# Fitting a minibinder to an archaeal endonuclease-like domain

A phenylalanine on a target strand sits at the heart of this site, with aliphatic side chains beside it and polar ones around the rim. The target is a PD-(D/E)XK endonuclease-like domain-containing protein from unclassified Candidatus Bathyarchaeota, and the binder is a helical miniprotein of 91 residues. Every structure and effect on binding described here comes from computation rather than experiment.

Target sequence: MARYHSGRRHEEKVMNRYKKYPRIHSSRSLRIDIIIFSENGTTKLVECKRCSQDQMYIYPDDLRILAHYYYRLIELGHKPQMILSLWFPKRRITREVILDPELVAKNAPLKFELKGNRLYRCSIVSPKKRK

Starting binder: MSFFELIFNPKVRELFAQAAPEFEEFFRNVDNSKSKEEILEVLEEYRKKLKKNKKEADKILKGDGKKQAKKVMGAFLSLAELFVEDKAKNQ

Co-folded model of the target and the binder:
Amino acid sequence: MARYHSGRRHEEKVMNRYKKYPRIHSSRSLRIDIIIFSENGTTKLVECKRCSQDQMYIYPDDLRILAHYYYRLIELGHKPQMILSLWFPKRRITREVILDPELVAKNAPLKFELKGNRLYRCSIVSPKKRK
Amino acid sequence: MSFFELIFNPKVRELFAQAAPEFEEFFRNVDNSKSKEEILEVLEEYRKKLKKNKKEADKILKGDGKKQAKKVMGAFLSLAELFVEDKAKNQ
């Protein structure tokens, strides 16, 4: 009987991928899934998302805590990165995206689409509530 | 590459392997605290652990390895302080 949420299993895969790096698997206290410390003081703030289809929408509210710590670390003179880890279980593919802070600051939905083995970010904003 | 000293030197890797569980314990101790004064005591205890870990790392590392370890430890400390700041606001 499986005791883990599918999101927890994804987080464990990311932790194992970075097993040689200093890393924190948040116990939800920071509400950041994973933090990786890499070269030259880079601090990777990782949000894990499971994508049951070949496309995924990421809404501004999904990134709010990630962006909060990103900008606070910038203020303190660190070099953070906002990273999405997108897992496509049907395709057995995981992809990482380094989020552009200017794009996140626009506070608009982002769409990601997997075509073949390559991940594309679409600029289309979906007006869900207008219909 | 001096960062490779951090991830391939067994003694340094062991020190950083200890740093992560210590940070997770710090989170739990802050969450379990009942007052701002308890939170600040937990933060100070964590600062002492980081200082000890950095001191041990400095005995092993040289040059750029020391600089890389300082940046990593600084990031741990900054995250701890930001977490305390956010928790103190909600008390």

That phenylalanine is target F37, covered by V72, A75, F76 and L79 of binder helix 4. This helix continues toward target Y69 and R72, while binder helices 1 and 2 meet the target between K20 and L30. Each variant is built on the incumbent, the best design so far.

## Helix 4 and the hydrophobic floor

The first variant combines D31A, K71Q and L79N, and its predicted affinity is far lower than the starting design's. No reliable binding pose emerges. Binder L79 normally rests on target I35, F37 and L73, so burying a polar amide there is the likeliest problem, although the other replacements may contribute.

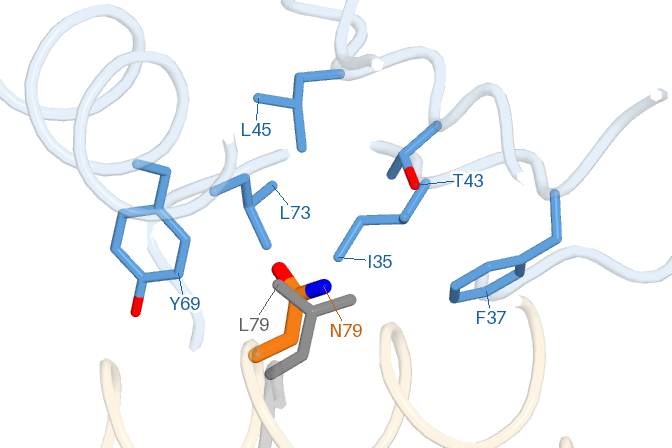
L79N beside target I35, F37 and L73, with the old side chain gray, the new one orange and target residues blue. These views use one predicted model apiece and draw its polar contacts as dashes; only those that persist from model to model count as bonds in the text.

With F83W present, the binder's modelled hold stays about the same, and the incumbent stands. Phenylalanine lies against target S29 and L30, whereas tryptophan keeps only L30. The larger ring apparently finds nothing more to cover.

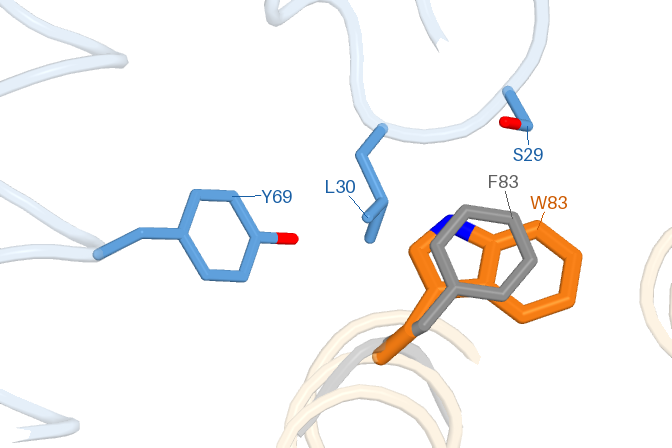
F83W near target S29, L30 and Y69.

The S78I and L82M variant falls far short of the incumbent in predicted binding and cannot be placed with confidence. Binder S78 hydrogen-bonds to target H78, which an isoleucine side chain cannot do. Binder L82 nestles among target Y69, R72, L73 and L76, where a longer methionine may fit poorly. Either could be responsible.

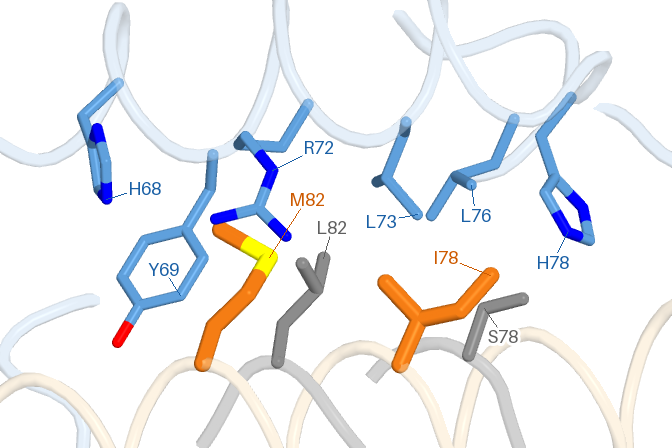
L82M and S78I near target Y69, R72, L73, L76 and H78.

Swap in R13F, L82F and E85D and the design becomes a much weaker binder in the calculation, with no convincing pose. Binder R13 has no stable target partner to lose. I suspect that the ring crowds the pocket at binder position 82, or that the shorter aspartate struggles to keep E85's salt bridge with target R72.

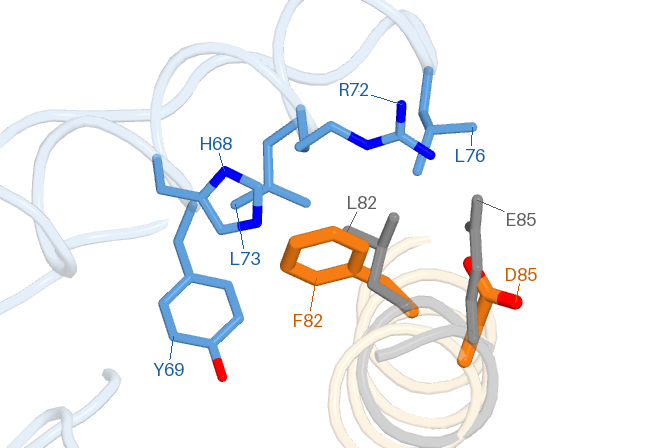
L82F and E85D beside target Y69, R72 and L76.

For F3L, F23Y and L79K together, computed affinity is far below the incumbent's, and the binding mode is uncertain. Binder F3 ordinarily meets target Y21, S38 and E39, and binder F23 meets target I24. Both replacements may matter, but a lysine charge on the hydrophobic floor seems the greater liability.

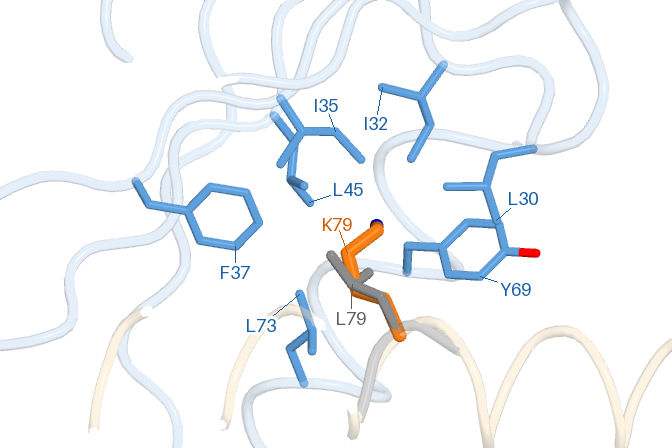
L79K, overlaid on the earlier design's pose, among target I35, F37 and L73.

Given V72I and S78G, the binder's hold is predicted to loosen. Isoleucine retains target F37 but loses P22, while glycine gives up the hydrogen bond to target H78 and only grazes that region. New contacts from binder I7, E24 and D31 do not compensate. Glycine's low helix propensity may add to the cost.

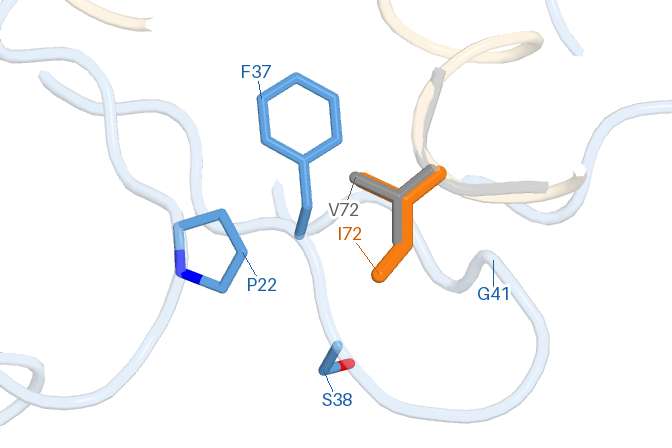
V72I near target P22 and F37.

The S78F and E85Y variant underperforms the incumbent by a wide margin in modelled binding, leaving no dependable pose. Bulky rings replace both the serine that bonds to target H78 and the acid that pairs with target R72, suggesting that at least one of these polar interactions matters. The starting design remains the incumbent.

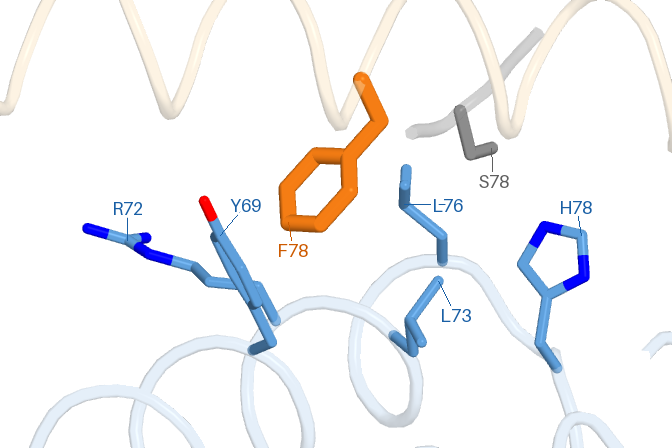
S78F beside target L73, L76 and H78.

## The strand surface and its neighbors

Introduce F76W and the design ends up a stronger predicted binder, becoming the new incumbent. Tryptophan covers target I24 and F37 just as phenylalanine does, and its broader ring probably fills that space better. Elsewhere, binder F3 reaches target F37 and binder I7 reaches target Y21, while binder Q68 loses a hydrogen bond to target N40. Because the replacement comes alone, the credit belongs to it.

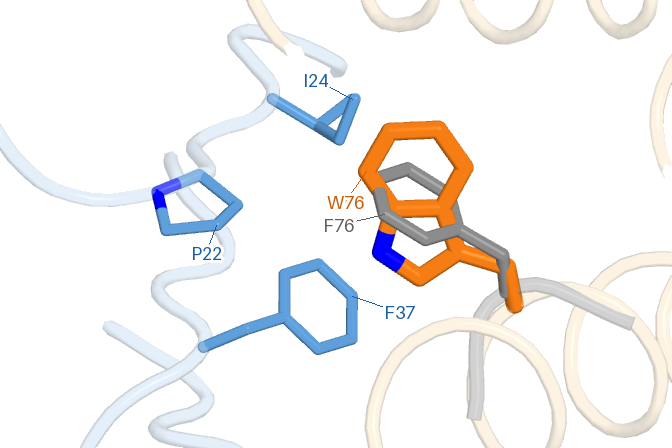
F76W against target P22, I24 and F37.

With F16W, G74S and F83Y, computed affinity seems about the same as that of the incumbent, which stays. Binder W16 still lies on target P22, and binder Y83 on target S29 and L30, while the serine merely brushes target H78, as glycine does. These aromatic exchanges appear to be tolerated without adding much.

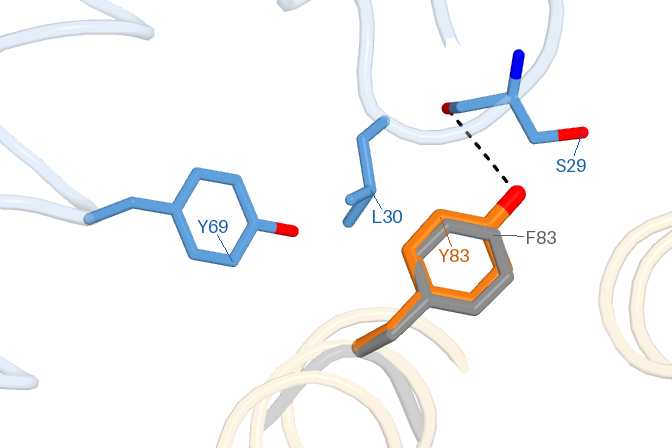
F83Y near target S29, L30 and Y69.

Provided Q18R and F27V are present, the binder's hold is expected to tighten, and both are carried forward. Neither side chain at binder position 18 steadily engages the target. Binder F27 lies against target S26, S29 and L30, whereas valine only skims target S27 and S29. Binder F23 now reaches target L30, so the smaller residue may let its neighbors settle, but the contacts do not clearly explain the gain.

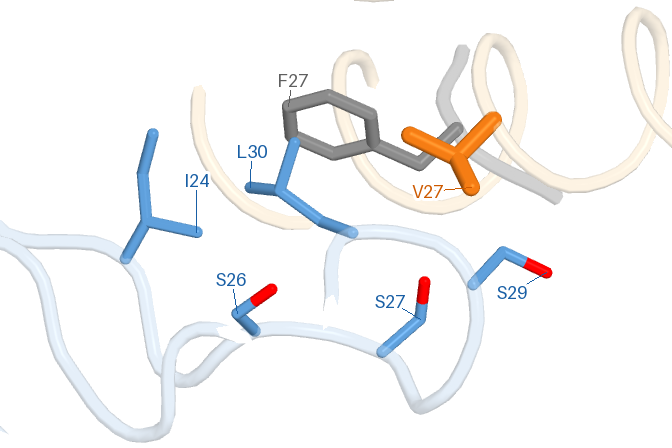
F27V beside target S26, S27, S29 and L30.

The variant carrying V72F, A75Q and L79Y trails far behind the incumbent in predicted binding. Its local contacts look attractive: phenylalanine keeps target P22 and F37, glutamine hydrogen-bonds to target T43 and the G41 backbone, and tyrosine extends to target T43 and L45, though it leaves Y69. However, binder Q68 loses its hydrogen bonds to target N40, and binder I7 leaves target Y21. I infer that added bulk in the center displaces the edges.

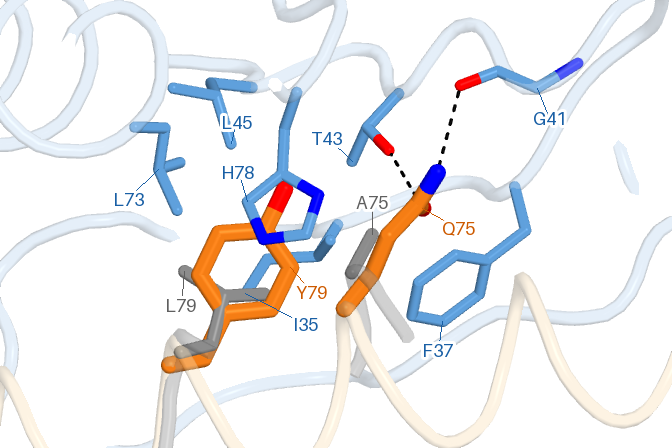
L79Y and A75Q among target I35, F37, G41, T43 and L45.

Put in I7M, L79V and L82I and the result is a stronger binder by computation, so all three join the incumbent. Methionine retains target K20 and Y21, and isoleucine keeps the target Y69, R72, L73 and L76 pocket. Valine holds target I35 and L73 but gives up F37 and Y69, while binder Q68 settles against target N40. Compact branched side chains may seat helix 4 better, though no replacement is tested alone.

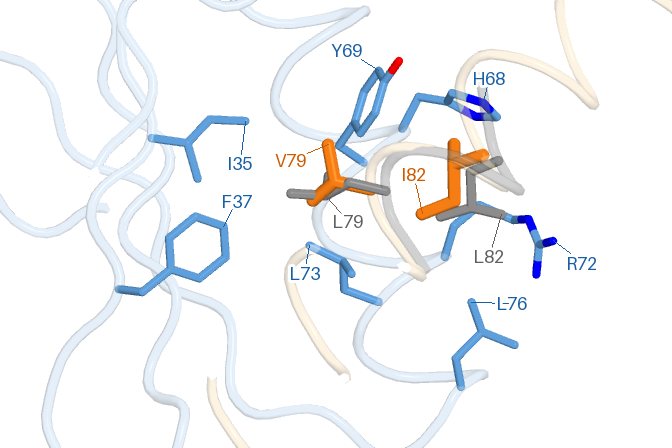
L82I and L79V near target I35, Y69, R72, L73 and L76.

## The rim and the flanks of helix 4

For the F3Y and A75V variant, predicted affinity is lower than the incumbent's. Tyrosine adds a hydrogen bond to the target F37 backbone and valine adds contact with target T43, but binder Q68 loses its hydrogen bonds to target N40. The same loss occurs in the variant containing A75Q, hinting that binder position 75 has little spare room.

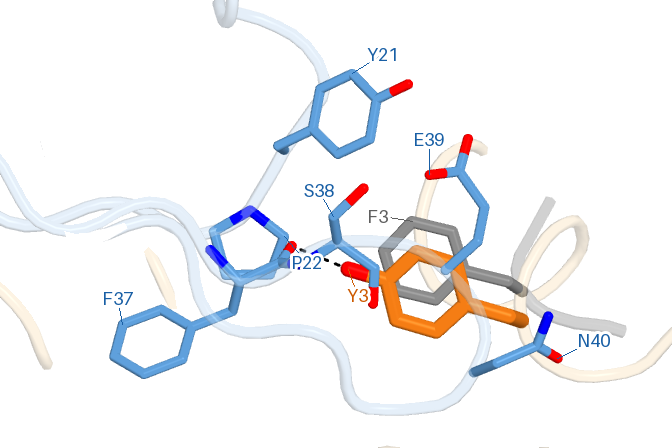
F3Y near target Y21, F37, S38, E39 and N40.

With K87V in place, the modelled grip is essentially unchanged, and the incumbent keeps its lysine. Valine drops the hydrogen bond to target S29 and finds no lasting partner. That bond presumably contributes little, as is common where water competes.

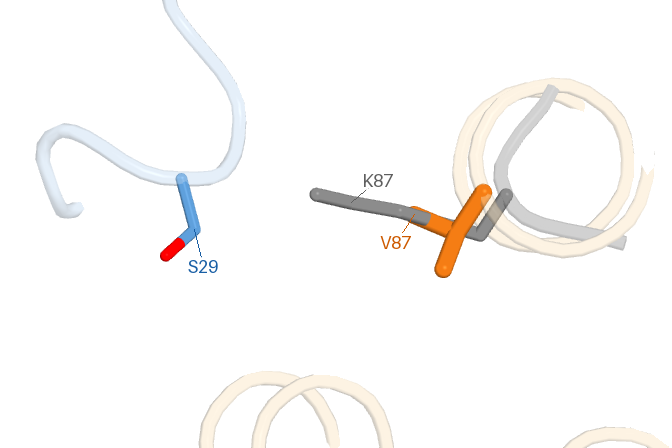
K87V beside target S29.

The M7D and S78A variant underperforms the incumbent in computed binding. Aspartate abandons methionine's contacts with target K20 and Y21, forming no steady salt bridge with that lysine, and binder F3 also comes off its patch. Alanine still touches target H78 but cannot hydrogen-bond to it. Either a loosened helix 1 or the missing hydroxyl could explain the decline.

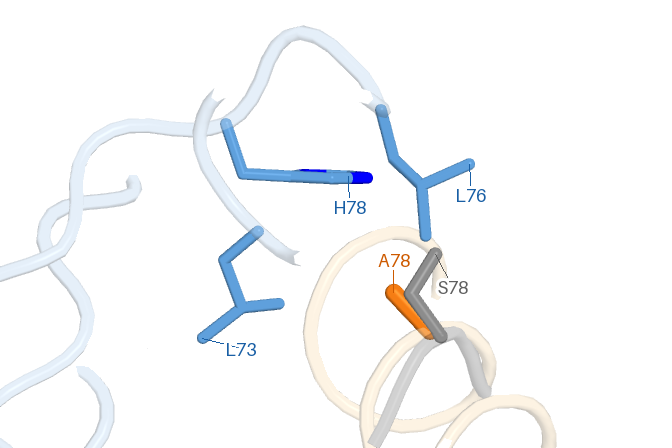
S78A near target L73, L76 and H78.

Swap in F83M and the design ends up a weaker predicted binder. Methionine still meets target S29 and L30, while binder M7 shifts from target K20 and Y21 to P22. Since tryptophan and tyrosine are tolerated at binder position 83 in earlier backgrounds, this surface seems to prefer a flat ring to a flexible chain.

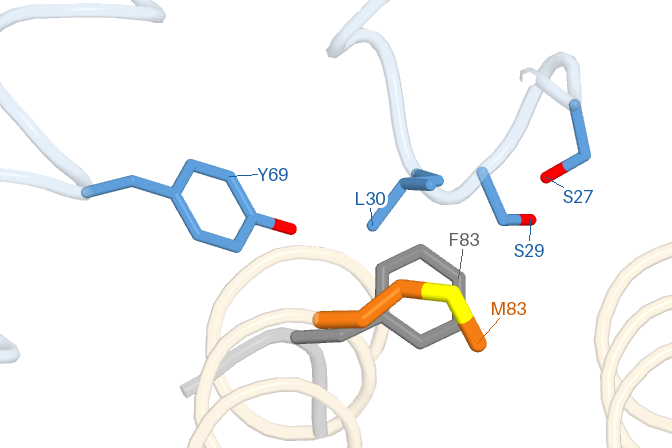
F83M against target S29 and L30.

With Q68F, G74M and F83L, modelled affinity comes out below the incumbent's. Phenylalanine loses glutamine's hydrogen bonds to target N40 and scarcely reaches it, while methionine only grazes target H78. Leucine retains target S29 and L30 but lacks a ring. The missing amide and the missing aromatic are both plausible causes.

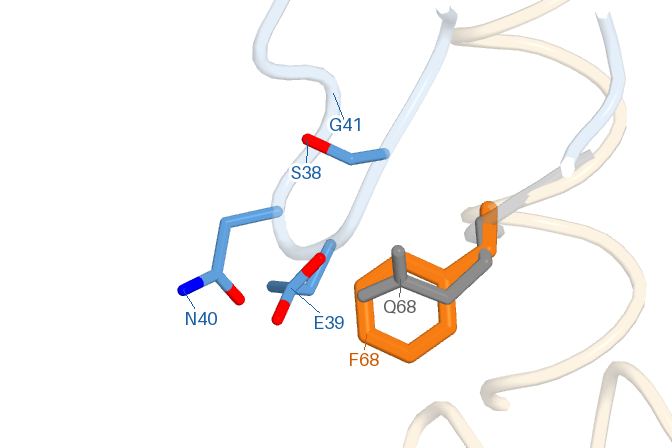
Q68F beside target E39, N40 and G41.

When F3Y is the only replacement, the predicted hold stays level, and the incumbent is retained. Tyrosine keeps target Y21, S38 and E39 and again bonds to the F37 backbone, while binder K87 loses its bond to target S29. This neutral result points to A75V as the likely cause of the decline when the two are paired.

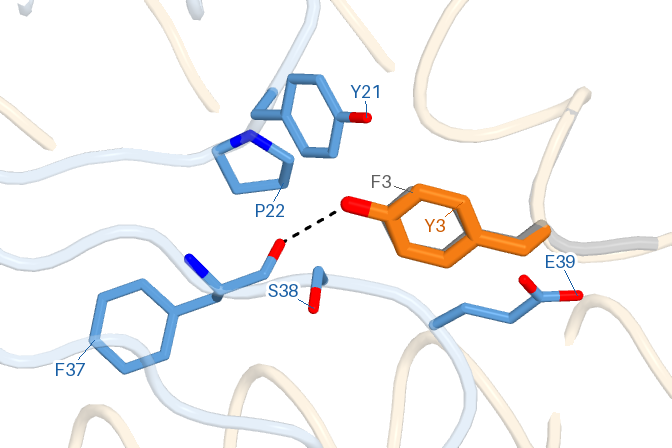
F3Y among target Y21, F37, S38 and E39.

## The interface as a whole

The best design carries I7M, Q18R, F27V, F76W, L79V and L82I. It is predicted to bind far better than the starting design, with a confidently modelled interface.

Final binder: MSFFELMFNPKVRELFARAAPEFEEFVRNVDNSKSKEEILEVLEEYRKKLKKNKKEADKILKGDGKKQAKKVMGAWLSVAEIFVEDKAKNQ

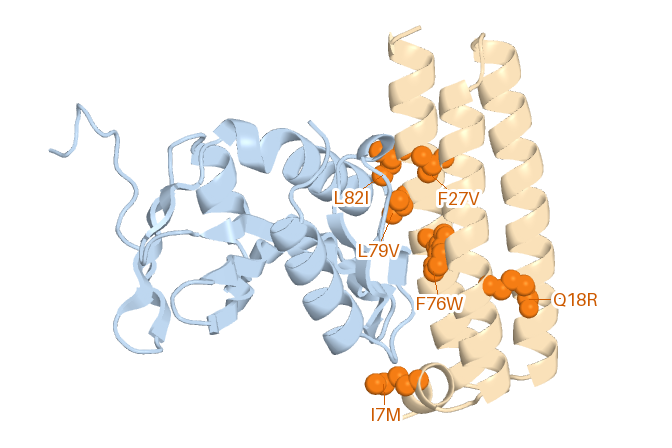
The final complex, with the target pale blue, the binder pale orange and side chains that differ from the start shown as orange spheres.

The predictions favor a closely fitted hydrophobic face on binder helix 4. Tryptophan at binder position 76, over target P22, I24 and F37, is the best-supported single improvement. Around it, the preferred design keeps side chains compact, with valine at 72 and 79, alanine at 75 and isoleucine at 82. Binder position 83 does best with an aromatic ring over target S29 and L30, while binder F3, M7, F16 and F23 supply nonpolar packing alongside.

At the rim, the favored designs pair binder Q68 with target N40, binder S78 with target H78, and binder E85 with target R72, although the evidence for each comes from combined replacements. With the same caution, the predictions argue against polar or charged residues at binder position 79, extra bulk at 75, 78, 79 or 82, and an acid at 7. An added hydrogen bond does not by itself improve predicted binding, and it appears more useful to fill the center without disturbing the rim.